# Side-chain swaps in a minibinder for a Wenxinia marina Hint domain protein

The target is a Hint domain protein from Wenxinia marina.

Target sequence: MFPDRATRCAAAAAVTALVPCGLMPDTLIDTAEGWRPASALVRGTEVHTVDGGLRSVAAVRQLAGPGDAIRIPGGSFGADDETWLSPGQMILLDTGAAMGRLNVPVALVRAGHLVGHRGVRRGRAPSDLLFQPVLQEEEVLFASTGLRLFAPGQTTDLEPQSYPVLTHEELREVLR

Starting minibinder: MLDPRKATYKSVIRYFVENPEKMPDDDEFYDALMEIRREAVARGEARDNFLSKEQLRALIEAARQ

Predicted complex (target, then binder):
Amino acid sequence: MFPDRATRCAAAAAVTALVPCGLMPDTLIDTAEGWRPASALVRGTEVHTVDGGLRSVAAVRQLAGPGDAIRIPGGSFGADDETWLSPGQMILLDTGAAMGRLNVPVALVRAGHLVGHRGVRRGRAPSDLLFQPVLQEEEVLFASTGLRLFAPGQTTDLEPQSYPVLTHEELREVLR
Amino acid sequence: MLDPRKATYKSVIRYFVENPEKMPDDDEFYDALMEIRREAVARGEARDNFLSKEQLRALIEAARQ
Repeated sequence: MFPDRATRCAAAAAVTALVPCGLMPDTLIDTAEGWRPASALVRGTEVHTVDGGLRSVAAVRQLAGPGDAIRIPGGSFGADDETWLSPGQMILLDTGAAMGRLNVPVALVRAGHLVGHRGVRRGRAPSDLLFQPVLQEEEVLFASTGLRLFAPGQTTDLEPQSYPVLTHEELREVLR
Repeated sequence: MLDPRKATYKSVIRYFVENPEKMPDDDEFYDALMEIRREAVARGEARDNFLSKEQLRALIEAARQ
């Protein structure tokens, strides 16, 4: 049985590549038709992206979740209300001057690596299902809470190409 | 040279990583890119969550390493 490589969240490291990724069904995504839950995204849905334009969803993968998820509370990491993310889901953070050693202004971080910072906790997932929108090229989408959510492109190659991805150790340095 | 009316952050980063000798010395290209994006936001065609031109340059430099 061969896993579908298109359903893997960006696999920057072998260990993190094996953790489940994808969006909780109720996560509201900014689309041309307004806020839509991740469970309502389909091929052809036009979503707003950080790169400045609408992009069309090429596919949506429905995945079984692992039973746990990451709770980002309102007031943390730019979220104005709580957001639940699968552990492998990446978000885009402004890293500013805090990234001195890496000299990057923004970076992707995995939700699971945020646990223990600014009230972020692991907990029981609100759903057994995850939805992973896949676009022609990798994009960053907007959740209604203000978090910026990575979505993979259709390529089978695994590293995000547009933004650096922080290791757990690098993230600790940025947040210190 | 990239056309700022058709460029995205991804295409700009890729282009200048692949063609470092073509990076402009001045801000003219970046300023045009940012103006086009501000206009798209004003028309409701994009969201106001853009990288600054300084952030974009920093990402290009980071990607070249």

Every structure and outcome here is a computed prediction, with no binding measurements behind it.

## 1. E45→H and R47→A

This variant is inferior to the starting design by the score. Binder loop residue R47 forms a salt bridge with target D30, hydrogen-bonds to H48 and packs against H48 and F142, while binder E45 only grazes the target. The variant has no reliable pose. Losing arginine's charge and reach is a plausible cause, though the swaps are not separated.

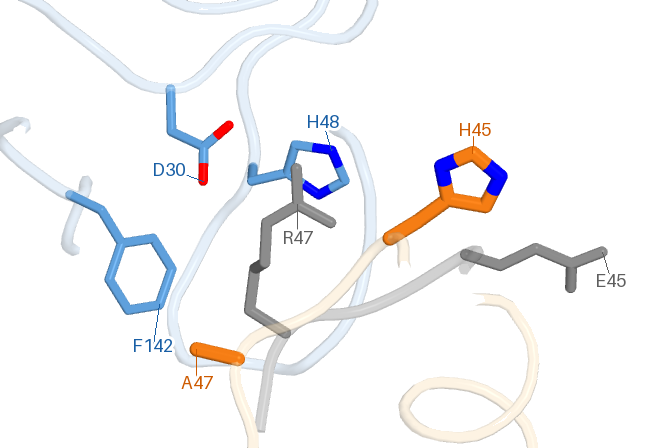
E45→H and R47→A overlaid on the earlier pose near target D30, H48 and F142, with old side chains gray, new ones orange and target residues blue. Each close-up shows one of several predicted models, with close polar atoms joined by dashes; the text goes by what most predictions agree on, which may be fewer bonds.

## 2. R37→H

By the score, R37→H is inferior to the running best, still the starting design. From the binder's second helix, R37 makes a salt bridge with target D51 and hydrogen-bonds to its backbone. Histidine, shorter and mostly neutral, probably cannot do both, and the binder is no longer placed confidently.

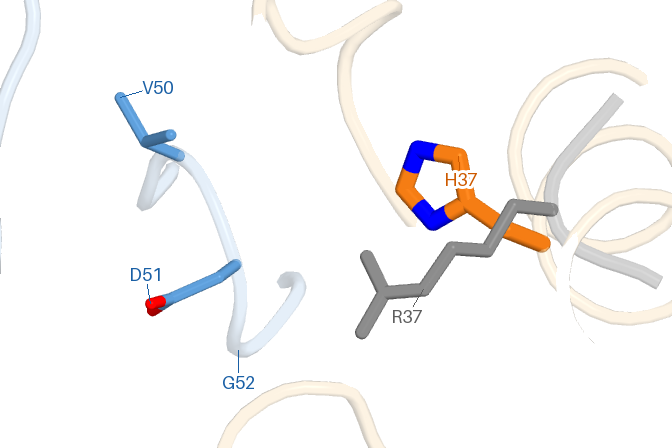
R37→H beside target V50, D51 and G52.

## 3. R47→P

Proline here gives a variant far inferior by the score. No dependable pose emerges. Proline cannot replace arginine's bonds to target D30 and H48, and it may also constrain the binder's loop.

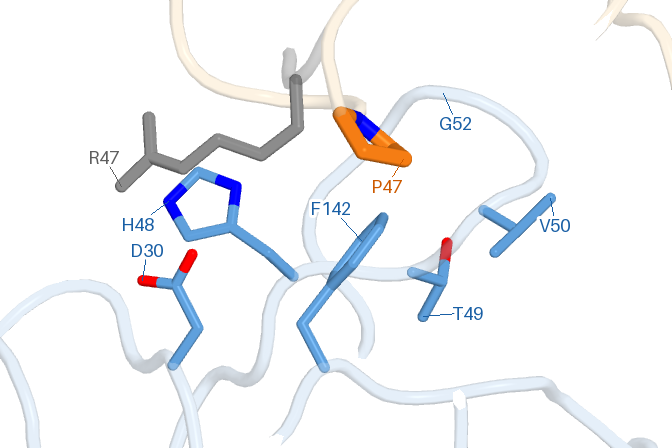
R47→P overlaid on the earlier pose near target D30, H48 and F142.

## 4. K10→A and A46→G

The score rates this pair far inferior. K10, in the binder's first helix, forms salt bridges with target D51 and E139, packs against S162 and hydrogen-bonds to D51 through its backbone. Binder A46 only brushes target H48. The new pose is uncertain; removing a positive charge from an acidic patch may be responsible, as may glycine loosening the loop.

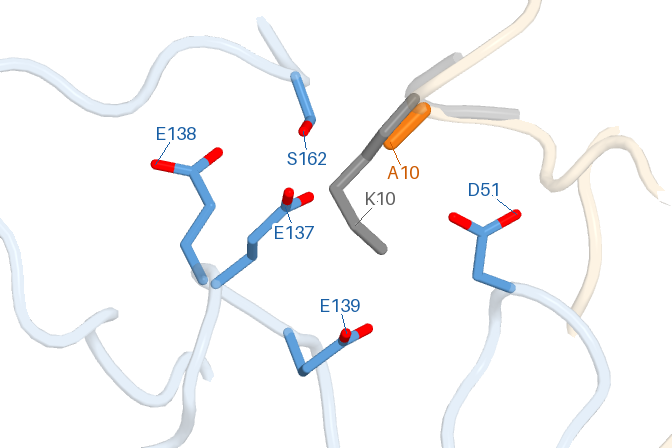
K10→A overlaid on the earlier pose near target D51, E139 and S162.

## 5. A58→H

The A58→H variant is inferior by the score. In the binder's third helix, A58 rests against target P105. Histidine yields no trustworthy pose, perhaps because its polar ring is too bulky for that spot.

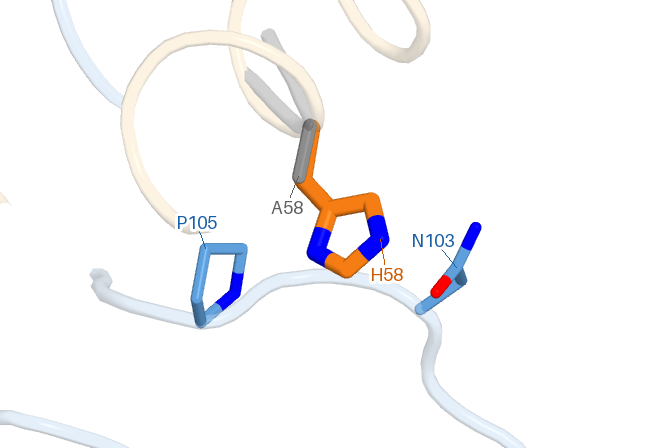
A58→H beside target N103 and P105.

## 6. L59→Q

Against the running best, L59→Q comes out inferior by the score. Also in the third helix, binder L59 packs against target P105, V106, Y163 and P164. A polar amide likely suits this largely nonpolar patch less well, and the pose becomes uncertain.

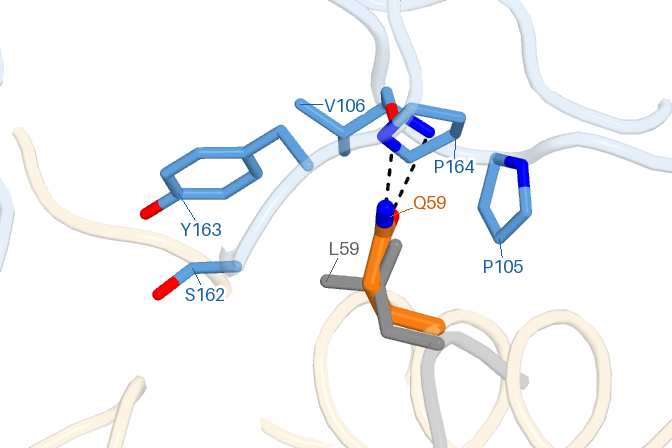
L59→Q among target P105, V106, Y163 and P164.

## 7. K10→Y and R47→L

Together these swaps are far inferior by the score. Neither new side chain can form the old salt bridges, from binder K10 to target D51 and E139 or from binder R47 to target D30. With no credible pose, the suggestion is only that bulk cannot substitute for charge.

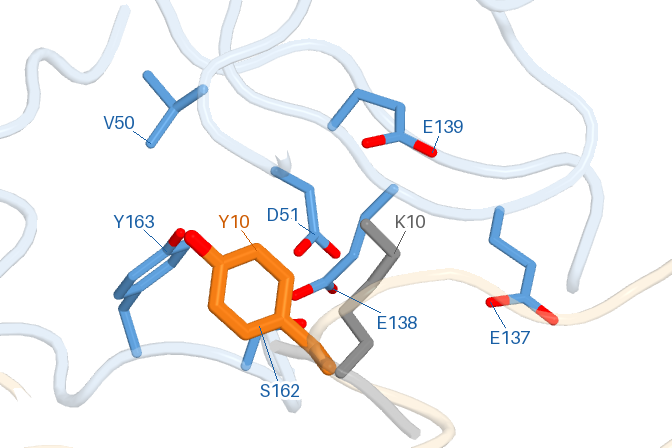
K10→Y overlaid on the earlier pose near target D51, E139 and S162.

## 8. I36→A and Q55→E

This variant is superior by the score and becomes the running best. Binder position 36, in the second helix, has no steady target contact before or after. In the third helix, E55 packs against target P105 just as Q55 does. Binder R37 loses its salt bridge to target D51. These contacts do not explain the gain, and neither swap can be credited alone.

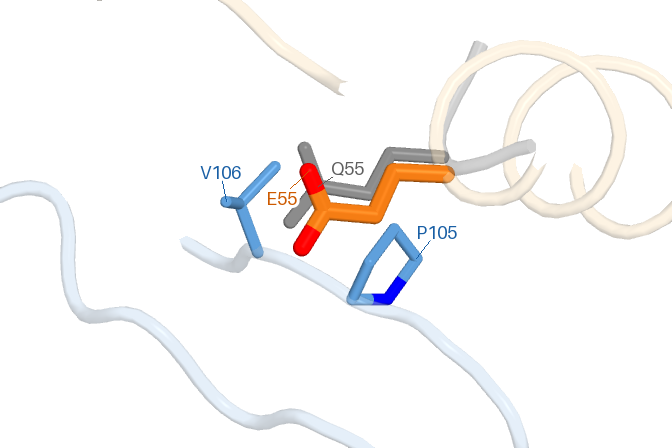
Q55→E beside target P105 and V106.

## 9. R37→N and E45→I

By the score, the pair is far inferior. In the running best, binder R37 hydrogen-bonds to the backbone of target V50 and D51, and binder E45 shares a backbone-to-backbone hydrogen bond with target L54. The variant cannot be placed reliably. Asparagine may be too short for arginine's role, and branched isoleucine may disturb the loop.

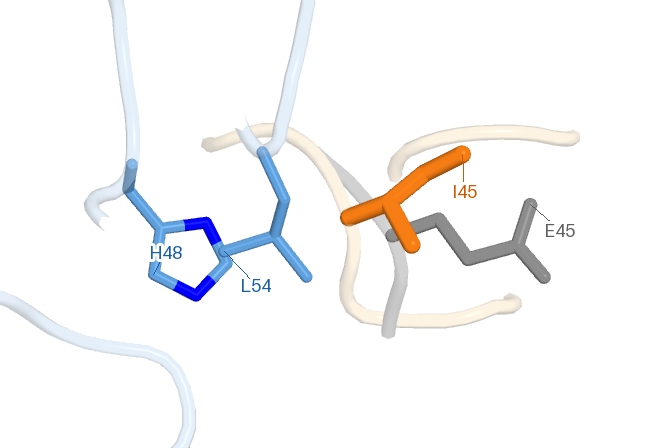
E45→I overlaid on the earlier pose near target H48 and L54.

## 10. A58→V and R64→Q

The score finds this variant superior, so both swaps carry forward. Binder A58 now only skims target N103 and P105, whereas V58 packs against P105. Binder position 64, near the chain's end, makes no steady contact either way, and binder L59 loses its packing on target V106. Compact, nonpolar valine may fill space that histidine fits poorly, although R64→Q could contribute too.

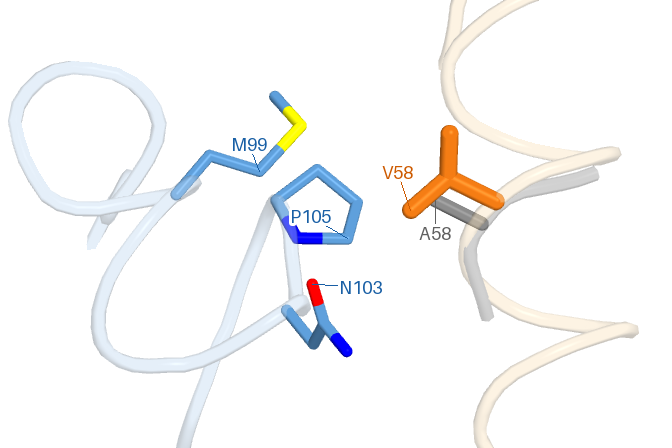
A58→V near target M99, N103 and P105.

## 11. R47→I and E55→M

These swaps leave the design far inferior by the score, without a convincing pose. Isoleucine cannot reproduce binder R47's polar bonds to target D30 and H48, which fits the other losses at this position. Methionine replaces binder E55 against target P105, and its share of the effect is unknown.

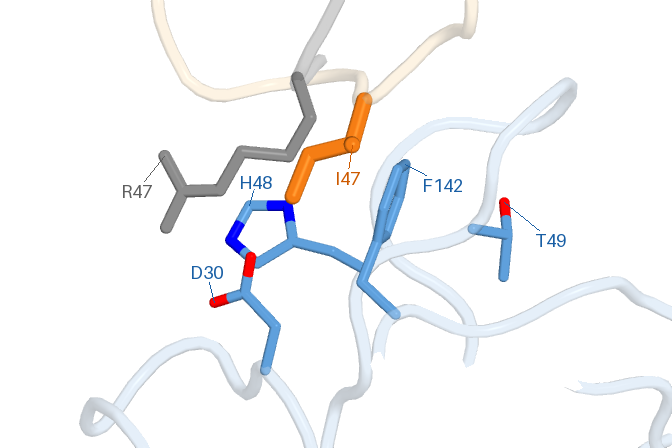
R47→I overlaid on the earlier pose near target D30, H48 and F142.

## 12. A46→L

Far superior by the score, the A46→L variant becomes the running best. In the binder's loop, A46 just reaches target G53, while L46 lightly touches the whole stretch from T49 to G53. Binder L51 gains packing on target P105. Binder K10 loses its salt bridge to target D51, and binder R37 its hydrogen bond to the target V50 backbone. Leucine may help seat the loop, but such light contacts do not fully explain so large a gain.

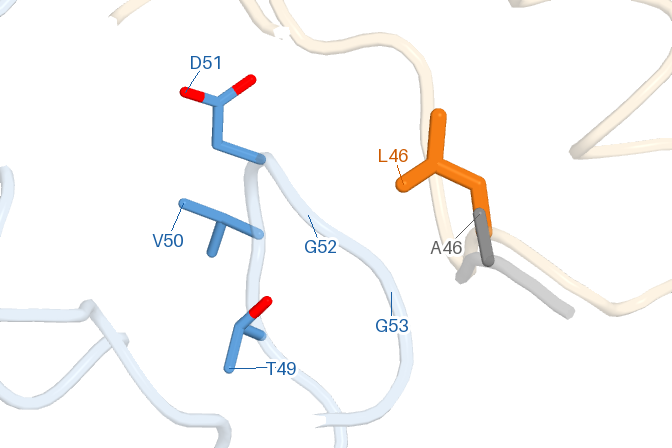
A46→L along target T49, V50, D51, G52 and G53.

## 13. T8→S

The score puts T8→S far inferior to the running best. Just before the binder's first helix, T8 packs against target D51; serine makes no steady contact. The pose shifts, binder K10 loses a hydrogen bond to the target E138 backbone, and binder L51 leaves target P105. Threonine's extra methyl group seems to help position the binder.

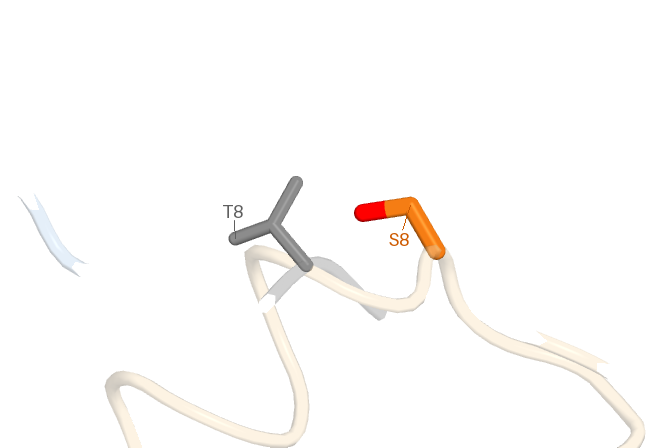
T8→S with the old binder overlaid on the new pose, and no target residue near enough to draw.

## 14. K10→N and E45→S

This combination proves far inferior by the score. Binder K10 has a salt bridge to target E139, hydrogen bonds to D51 and the E138 backbone, and packing on S162. Binder E45 merely grazes target G53 and L54. The pose is unresolved, but losing lysine's charge and length seems the likelier cause.

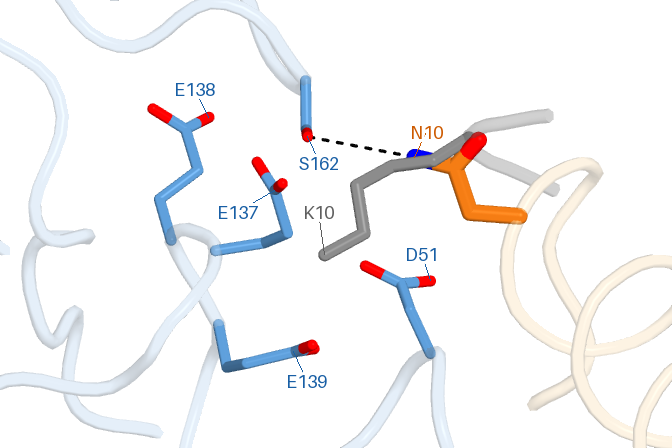
K10→N near target D51, E138, E139 and S162.

## 15. F50→M and L59→V

The resulting variant is far inferior by the score. Binder loop residue F50 packs against target V50, D51, V106 and Y163, whereas M50 holds no steady contact. Binder L59 reaches target F2, P105 and P164, but V59 keeps only P105, which binder L51 loses. Binder N49 gains packing on target F142 and a hydrogen bond to R148, apparently too little to offset the lost nonpolar packing.

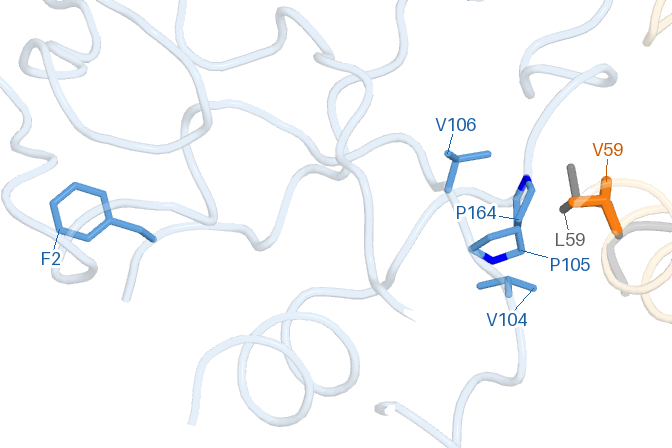
L59→V near target F2, P105 and P164.

## 16. S52→T

By the score, S52→T is about level with the running best and is not kept. Neither residue at this binder loop position contacts the target steadily. A salt bridge appears between binder R14 and target E137, without evident benefit.

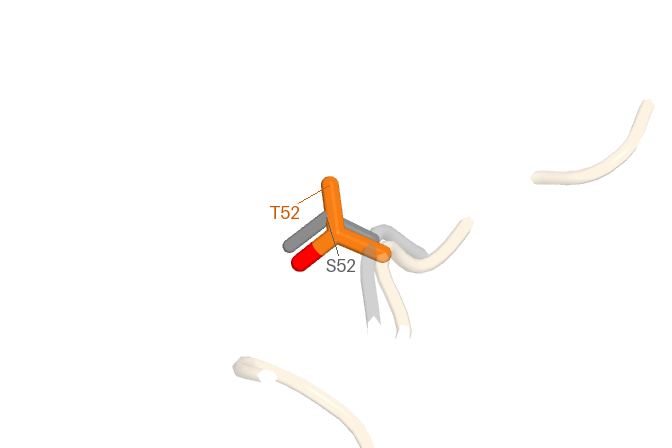
S52→T, with no target residue close enough to show.

## What this target wants from a binder

The best design overall is variant 12, which carries I36→A, A46→L, Q55→E, A58→V and R64→Q. It is far superior to the start by the score, and its interface is predicted with confidence.

Final minibinder: MLDPRKATYKSVIRYFVENPEKMPDDDEFYDALMEARREAVARGELRDNFLSKEELRVLIEAAQQ

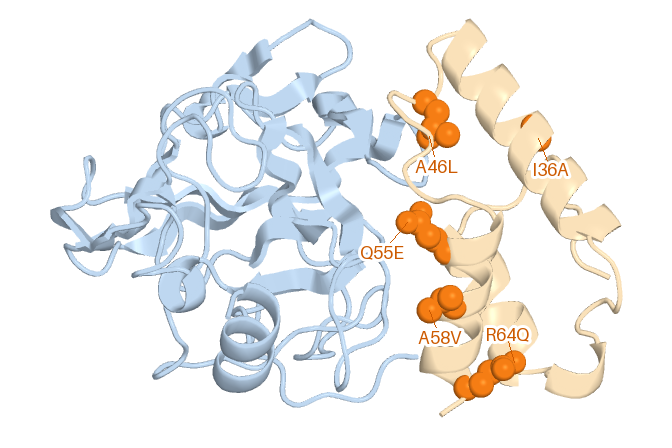
The final complex, with the target pale blue, the binder pale orange and side chains that differ from the start as orange spheres.

The predictions favor long, positively charged side chains facing the target's acids. In the final model, binder R47 pairs with target D30, binder K10 with target E139, and binder R37 with target D51, where the salt bridge is present again. Target D51 is a hub, also met by binder T8, Y9 and F50. Every variant replacing K10, R37 or R47 fares worse, although K10 is never swapped alone.

They also favor fitted nonpolar packing around target P105, V106, Y163, P164 and F2, supplied by binder F50, L51, V58 and L59. Binder L46 is the one isolated improvement. The support for V58 and E55 comes only from paired swaps.

The changes to avoid, as modelled, are neutralizing those basic residues, trimming T8 to serine, placing histidine at 58 or glutamine at 59, and reducing the packing of F50 and L59 together.